# Side-chain changes in a minibinder against N-alpha-acetyltransferase 40

A tryptophan near the target's N terminus marks this site, lying against an arginine and a methionine of the starting binder. The target is isoform 3 of N-alpha-acetyltransferase 40, and the binder has 90 residues. All structures and binding outcomes here are computed predictions, with nothing measured experimentally.

Target sequence: MPFVPKWTLPTGLNVSIECKRVSGLEPATVDWAFDLTKTNMQTMYEQSEWGWKDREKREEMTDDRAWYLIAWENSSVPVAFSHFRFDVECGDEVLYCYEVQLESKVRRKGLGKFLIQILQLMANSTQMKKVMLTVFKHNHGAYQFFREALQFEIDDSSPSMSGCCGEDCSYEILSRRTKFGDSHHSHAGGHCGGCCH

Starting design: EELSEEELDELFEELVEAAAEYFEENGIEDRSLMVLYIFRFVMEEIIPPKEFVRAFYRVFSAIVEENGLSISYEEFLDYVRSKGVDVPDQ

Backbone model:
């Protein structure tokens, strides 16, 4: 059995983290991730122009392109996850973080920050230009977490920067560049594809 | 170039052991090893076997740089060889 390092949280809980394609997850783990996302985010979605739709969210979370980081308490109980994908946004290869969700007992202990740091390191090691994510403006805690604690910036493709959806959109797109995202000199005057609605 | 899955697993464990010693010598937290194990899953799906050592170096060096240090690919190869790991000249 390969050694799997563990992180002991201040509460004494041991956490181990695995990474898998969604096809490698047990159905029960997928159900847990969906239920946690619904518990944590349903109200936020209902306060947005998107609304919450069980079927659409589950289809998104089980798409063949989905990768998962899963944090396990004592190697047996899932307590946090991230859903991410390798994708292309406006011609740039990126790591897109679709979800980061934690059970309440493991929040504010550095685990969420560590999961995002893992994503940043993976983006660097696979030569992606940046880590990207979407955050609701009314999700003030998450917004502050990414902008202030993790130094994410508002991405050029965000509705607030593009002008298409403007100030009426309930979300921002945030990103943090890797060393492969020497961005400010590559597309002076260039255009992203498609305007949002 | 065409290492078997078992040979890749053995090489990975040797590289991780060398990395663990490097982290200990340089005060890098043990939990950083999780990143290497996590990257192993990504390497299985995305990285060609002949690029394995260089891909490992990329994640290893990113961890080292996050901790305020640096290591070149040549320095990395010299280090892991000093720990008994048989790596190519790439």
């Amino acid at each position: 059995m390969p050694f799997v390092p563990k992180w002991t949280l201040p509460t004494g809980l041991n956490v181990s983290i695995e990474c898998k394609r969604v096809s490698g997850l047990e159905p029960a783990t997928v159900d847990w991730a969906f239920d946690l996302t619904k518990t944590n985010m349903q109200t936020m979605y209902e306060q947005s122009e998107w609304g919450w739709k069980d079927r659409e969210k589950r289809e998104e979370m089980t798409d063949d392109r989905a990768w998962y980081l899963i944090a396990w308490e004592n190697s047996s109980v899932p307590v946090a996850f991230s859903h991410f994908r390798f994708d292309v946004e406006c011609g740039d290869e990126v790591l897109y973080c679709y979800e980061v969700q934690l059970e309440s007992k493991v929040r504010r202990k550095g685990l969420g920050k560590f999961l995002i740091q893992i994503l940043q390191l993976m983006a660097n090691s696979t030569q992606m230009k940046k880590v990207m994510l979407t955050v609701f403006k009314h999700n003030h805690g998450a917004y502050q977490f990414f902008r202030e604690a993790l130094q994410f910036e508002i991405d050029d493709s965000s509705p607030s920067m593009s002008g298409c959806c403007g100030e009426d959109c309930s979300y921002e797109i945030l990103s943090r560049r890797t060393k492969f995202g020497d961005s400010h000199h590559s597309h002076a005057g260039g255009h992203c594809g498609g305007c949002c609605h | 170039e065409e290492l078997s899955e078992e040979e890749l697993d053995e090489l990975f464990e040797e590289l991780v052991e060398a990395a663990a010693e490097y982290f200990e010598e340089n005060g890098i937290e043990d939990r950083s090893l999780m990143v290497l194990y996590i990257f192993r899953f990504v390497m299985e799906e995305i990285i060609p076997p002949k690029e394995f050592v260089r891909a490992f170096y990329r994640v290893f060096s990113a961890i080292v740089e996050e901790n305020g240090l640096s290591i070149s690919y040549e320095e990395f190869l010299d280090y892991v060889r000093s720990k008994g790991v048989d790596v190519p000249d790439q």

That tryptophan is Trp7. The binder's second helix runs from it across a largely hydrophobic surface of target strands and a target helix. The binder's third helix meets the target around Ser125.

## Isoleucine 63 to tyrosine

Binder Ile63, in the third helix, just grazes target Leu121. Changing it to tyrosine is expected to weaken binding. The variant has no reliable placement on the target, perhaps because the ring needs too much room. The starting design stays.

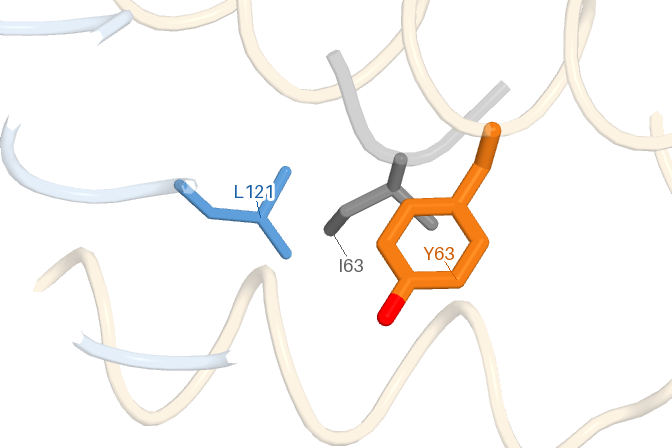
Isoleucine 63 to tyrosine, with the old side chain in gray, the new one in orange and target Leu121 in blue. In every panel, a dashed line is a polar contact in that particular model; some don't hold up in repeat predictions, and the text doesn't count them.

## Phenylalanine 39 to valine

Binder Phe39, in the second helix, rests against target Ser125. The predicted change in binding with valine is an increase, making this the best design so far.

Val39 meets target Met122. Binder Val42, Ile47 and Arg58 gain contacts with target Trp67, Thr126 and the Asn124 backbone, respectively, while binder Ile38 leaves target Cys19 and Met122. Removing the ring probably lets the helices settle differently.

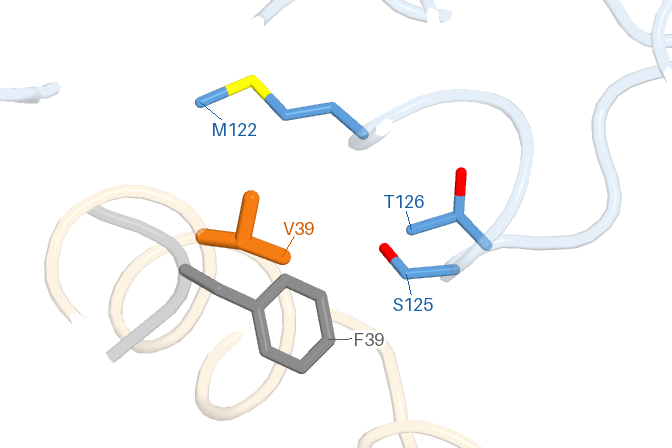
Phenylalanine 39 to valine, beside target Met122, Ser125 and Thr126.

## Methionine 34 to valine and valine 35 to isoleucine

In the second helix, binder Met34 spans target Pro5, Lys6, Trp7, Ser16, Ile17 and Phe114, while its neighbour Val35 touches target Phe114 and Leu121. Together the changes roughly preserve predicted affinity, and neither is kept.

Val34 retains only target Pro5 and Phe114, whereas Ile35 adds target Ile118. A loss and a gain may be cancelling out.

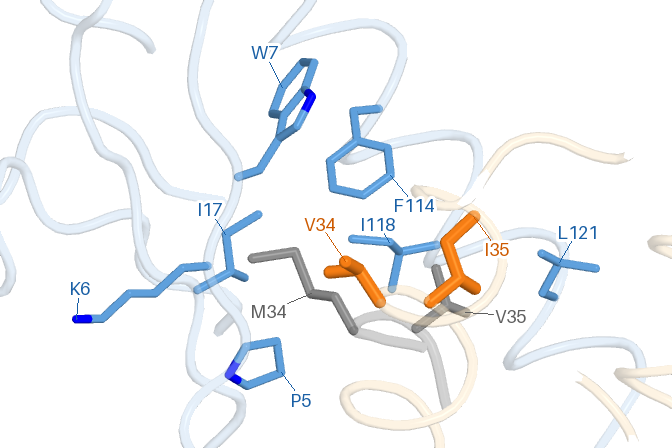
Methionine 34 to valine and valine 35 to isoleucine, among target Pro5, Trp7, Phe114, Ile118 and Leu121.

## Methionine 34 to glutamine and valine 39 to tryptophan

Binder Met34 covers the patch around target Trp7, and binder Val39 touches target Met122. This pair of changes greatly decreases modelled affinity and is dropped. No dependable complex emerges. A polar amide on a hydrophobic patch, a bulky ring at 39, or both could be responsible.

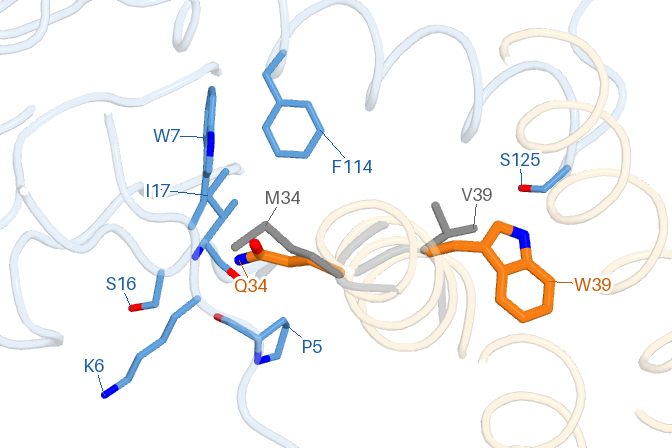
Methionine 34 to glutamine and valine 39 to tryptophan, overlaid on the earlier pose near target Trp7, Phe114 and Ser125.

## Isoleucine 38 to valine and valine 59 to leucine

Binder Ile38, in the second helix, touches target Ile17 and Ile118. Binder Val59, in the third, touches target Ser125. The pair is predicted to help binding greatly, and both changes enter the best design so far.

Val38 keeps only target Ile17, and Leu59 reaches target Leu121. Binder Val42 gains target Phe84 and binder Glu66 gains Leu121, although the hydrogen bond to target Asn124 goes. Leucine may find a better hydrophobic partner while valine eases crowding, but their contributions cannot be separated here.

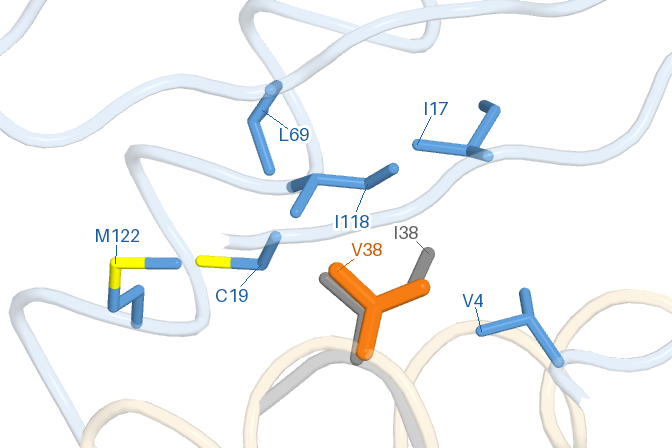
Isoleucine 38 to valine, near target Ile17, Cys19, Ile118 and Met122.

## Arginine 40 to asparagine

Binder Arg40, in the second helix, has no lasting contact with the target. Asparagine here is expected to weaken binding sharply, so arginine stays.

Asn40 makes no lasting contact either, but packing shifts elsewhere: binder Met34, Val35 and Val42 lose target Phe114, Leu121 and Phe84, respectively, while binder Leu33 and Phe41 gain contacts. The effect looks indirect, possibly because asparagine supports a helix less well.

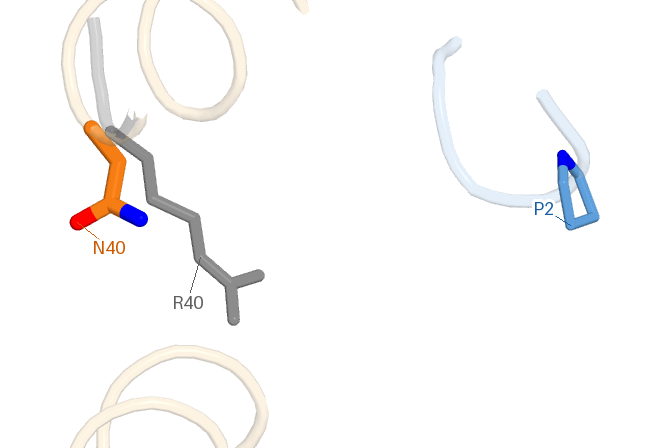
Arginine 40 to asparagine, shown with target Pro2.

## Leucine 59 to alanine

Binder Leu59 lies against target Leu121. For alanine, the computed change in binding is a large decrease, and leucine is retained.

Ala59 only brushes target Leu121 and Ser125, and binder Glu66 loses Leu121. A methyl group seems too short to fill this space, and new contacts with target Ile118 and Asn124 do not compensate.

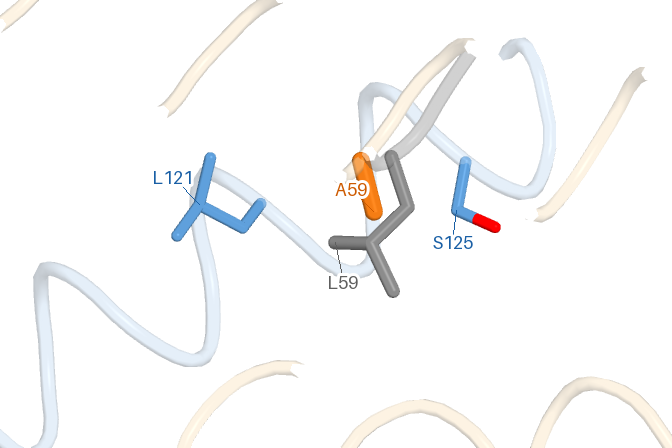
Leucine 59 to alanine, facing target Leu121 and Ser125.

## Valine 38 to methionine

Binder Val38 sits against Ile17 on a target strand. Methionine severely compromises predicted affinity and is not kept. The binder's position becomes uncertain, suggesting that a long side chain fits poorly here even when it is hydrophobic and flexible.

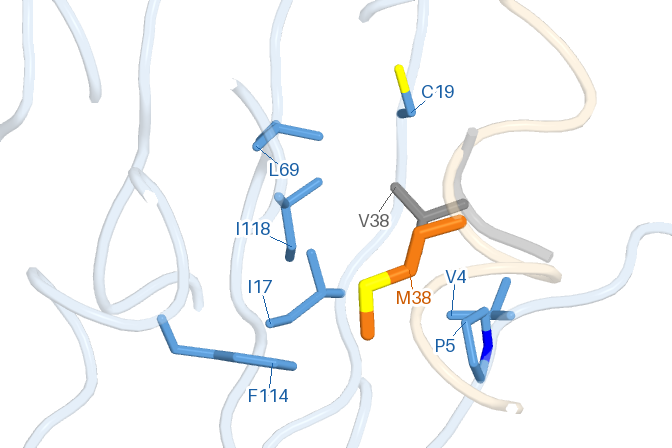
Valine 38 to methionine, among target Ile17, Cys19, Leu69 and Ile118.

## Alanine 55 to histidine

Binder Ala55, in the third helix, lightly touches target Ser125. The change to histidine greatly decreases modelled affinity, so alanine stays.

His55 hydrogen-bonds to the backbone of target Ser125 and contacts target Gln127. However, binder Arg58 loses its own bond to that backbone, and binder Val42 and Ile47 lose target Phe84 and Thr126. The ring appears to make its contacts at its neighbours' expense.

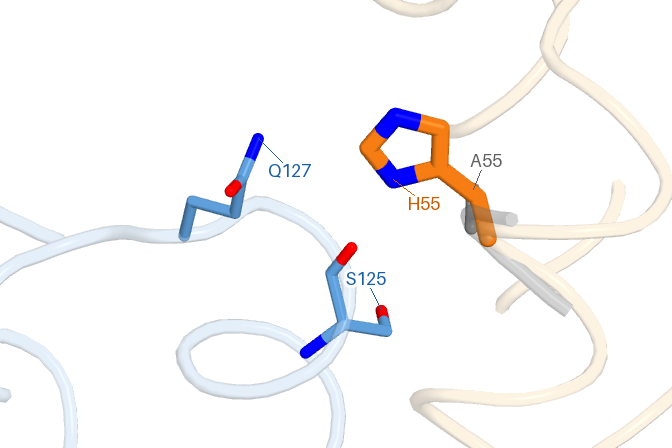
Alanine 55 to histidine, beside target Ser125 and Gln127.

## Tyrosine 37 to methionine

Binder Tyr37, in the second helix, leans on Pro5 in the target's N-terminal loop. Methionine is predicted to hinder binding strongly and is set aside.

Met37 still touches Pro5. Some contacts form elsewhere, but binder Met34 loses target Trp7, and binder Arg58 and Ile63 lose packing against target Ser125 and Leu121. Aromatic rings stack well on proline, so tyrosine may steady the wider interface.

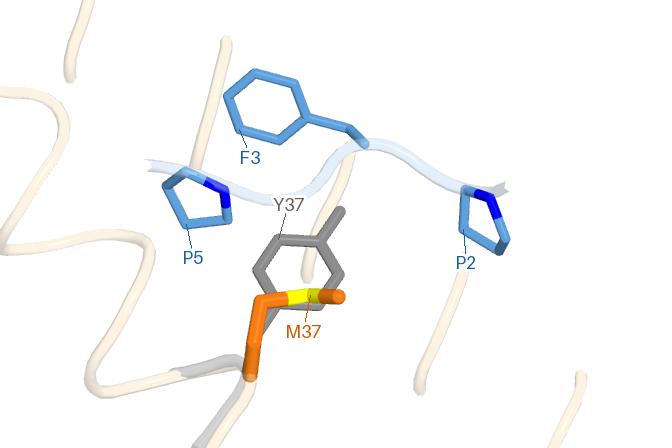
Tyrosine 37 to methionine, with target Pro2, Phe3 and Pro5.

## Leucine 59 to arginine

Binder Leu59 makes a hydrophobic contact with target Leu121. Arginine is expected to weaken binding greatly and is not carried forward. No trustworthy bound arrangement results, plausibly because burying a long, charged side chain against leucine is costly.

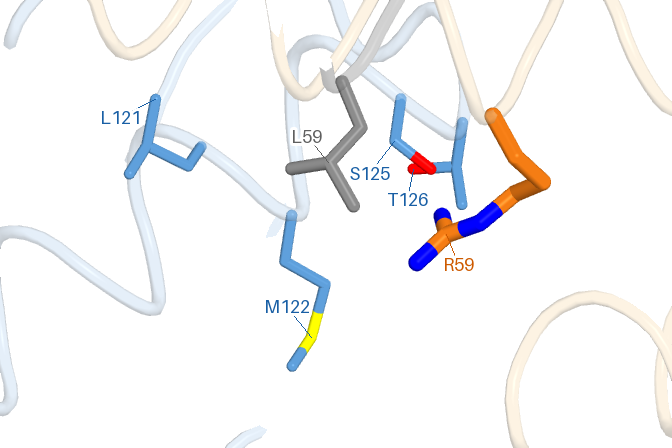
Leucine 59 to arginine, overlaid on the earlier pose beside target Leu121, Met122, Ser125 and Thr126.

## Valine 38 to leucine and alanine 62 to asparagine

Binder Val38 contacts target Ile17, and binder Ala62, in the third helix, contacts target Asn124. The predicted change in binding is a steep decrease, and both changes are dropped.

The variant cannot be placed with confidence. Crowding at 38 would agree with the methionine result, but Asn62 could also contribute.

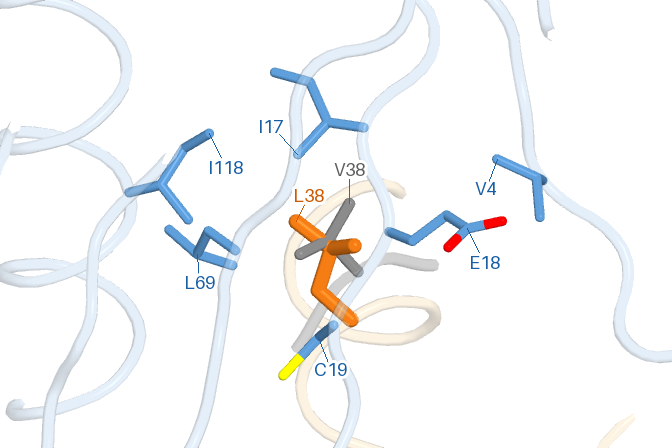
Valine 38 to leucine, near target Ile17, Cys19, Leu69 and Ile118.

## Tyrosine 37 to glutamate and valine 39 to methionine

Binder Tyr37 and Val39 touch target Pro5 and Met122, respectively. The double change badly compromises computed affinity and is discarded. With no reliable complex to inspect, the lost ring, the added charge and the extra length at 39 are all possible causes.

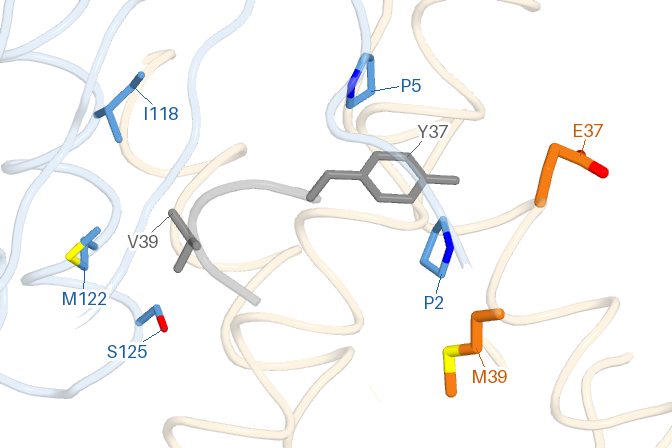
Tyrosine 37 to glutamate and valine 39 to methionine, overlaid on the earlier pose near target Pro5, Ile118 and Met122.

## Leucine 59 to glutamate

Binder Leu59 meets the target helix at Leu121. The change to glutamate sharply decreases predicted affinity, and leucine stays. The binder finds no convincing position. As with arginine, the likely problem is a charge pulled out of water onto a nonpolar surface.

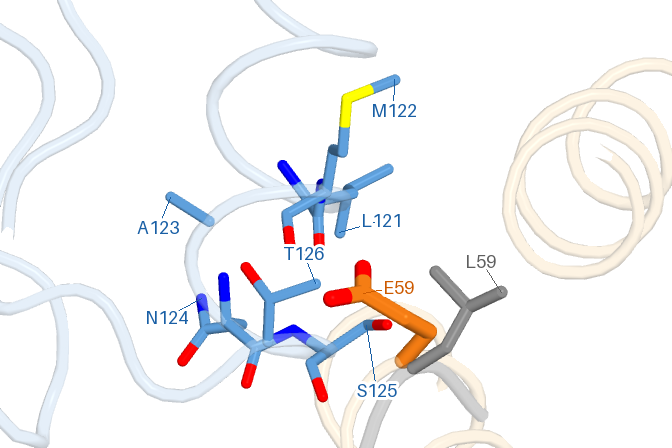
Leucine 59 to glutamate, overlaid on the earlier pose along target Leu121 through Thr126.

## Valine 39 to isoleucine

Binder Val39 rests on target Met122. Isoleucine, one carbon larger, is predicted to hinder binding, so valine remains.

Ile39 touches target Ile118 and Leu121 as well as Met122, but binder Val42 loses target Phe84. The added bulk may prop the helix away from the target strands despite the richer local packing.

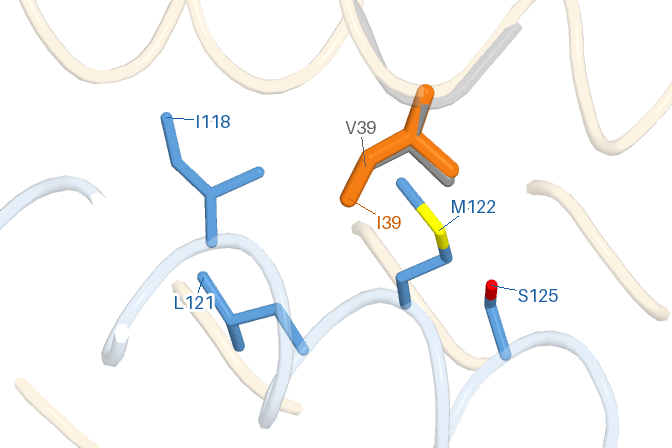
Valine 39 to isoleucine, facing target Ile118, Leu121, Met122 and Ser125.

## Phenylalanine 41 to proline

Binder Phe41, in the second helix, lies on target Cys19. Proline is expected to improve binding, and this variant becomes the best design so far.

Pro41 only skims target Cys19 and Trp67, and nothing else shifts, so the contacts do not explain the gain. Proline usually disrupts helices, which makes this a result to generalize cautiously.

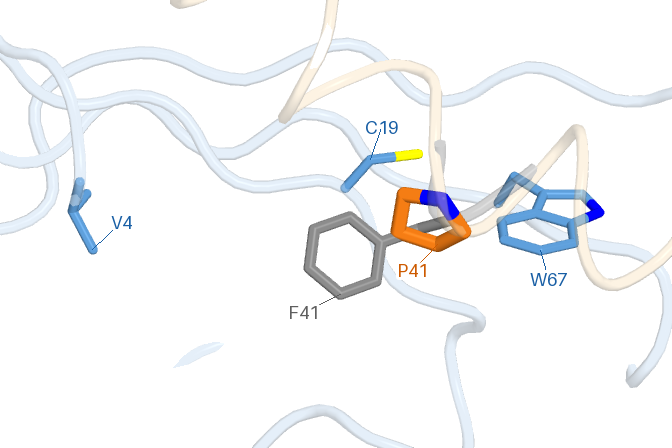
Phenylalanine 41 to proline, with target Val4, Cys19 and Trp67.

## Alanine 55 to valine

In the best design so far, binder Ala55 makes a backbone hydrogen bond to target Ser125. The modelled change in binding with valine is a decrease, so alanine is kept.

Val55 presses against Ser125, while binder Val42 and Arg58 lose target Phe84 and Phe180. As with histidine, a larger side chain seems to prevent a close approach.

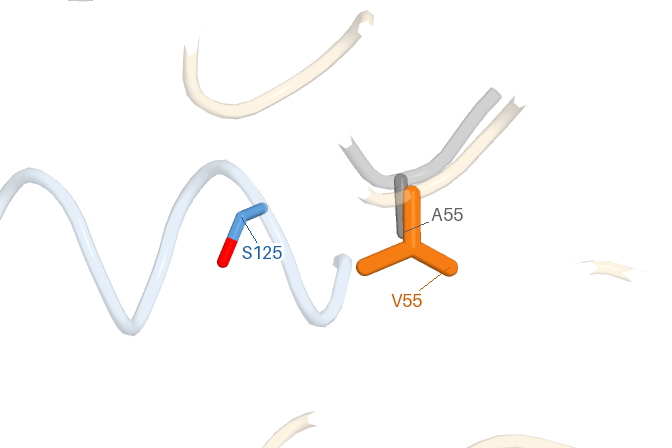
Alanine 55 to valine, next to target Ser125.

## The best design and what the predictions favor

The best design overall carries isoleucine 38 to valine, phenylalanine 39 to valine, phenylalanine 41 to proline and valine 59 to leucine. Its predicted binding is far better than that of the starting design, and its interface is modelled with confidence.

Final design: EELSEEELDELFEELVEAAAEYFEENGIEDRSLMVLYVVRPVMEEIIPPKEFVRAFYRLFSAIVEENGLSISYEEFLDYVRSKGVDVPDQ

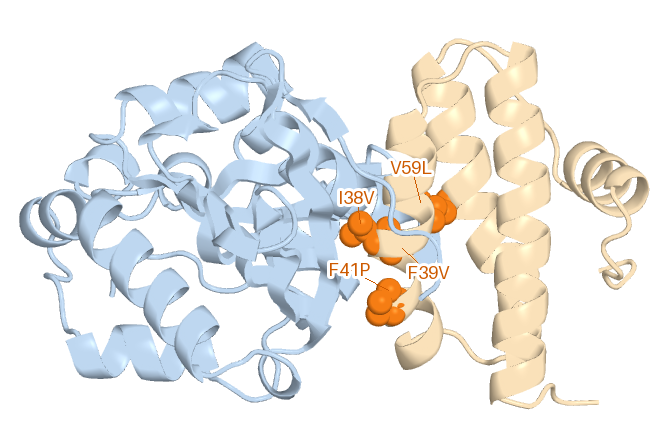
The whole final complex, with the target in pale blue, the binder in pale orange and the side chains that differ from the start as orange spheres.

On the binder's second helix, the predictions favor hydrophobic side chains of closely matched size. That means an aromatic Tyr37 against target Pro5, and compact valines at 38 and 39 against target Ile17 and Met122. Binder Met34 covers the target's Trp7 patch, though valine is tolerated there when paired with Ile35. Binder Val42 contacts target Trp67, Phe84, Phe86 and Met122, and several poorer variants lose its Phe84 contact. Arginine is preferred to asparagine at 40, and proline to phenylalanine at 41, for less clear reasons.

On the third helix, they favor a small Ala55 beside target Ser125 and a leucine at 59 that reaches target Leu121. Binder Arg58 hydrogen-bonds to the Ser125 backbone, and binder Glu45 and Glu65 form salt bridges with target Arg21 and Lys179, although no variant changes these positions.

The predictions argue against extra bulk at binder positions 38, 39, 55 and 63, and against a charge or a very short side chain at 59. A side chain that gains contacts of its own can still lower predicted affinity, so its neighbours' packing deserves equal attention.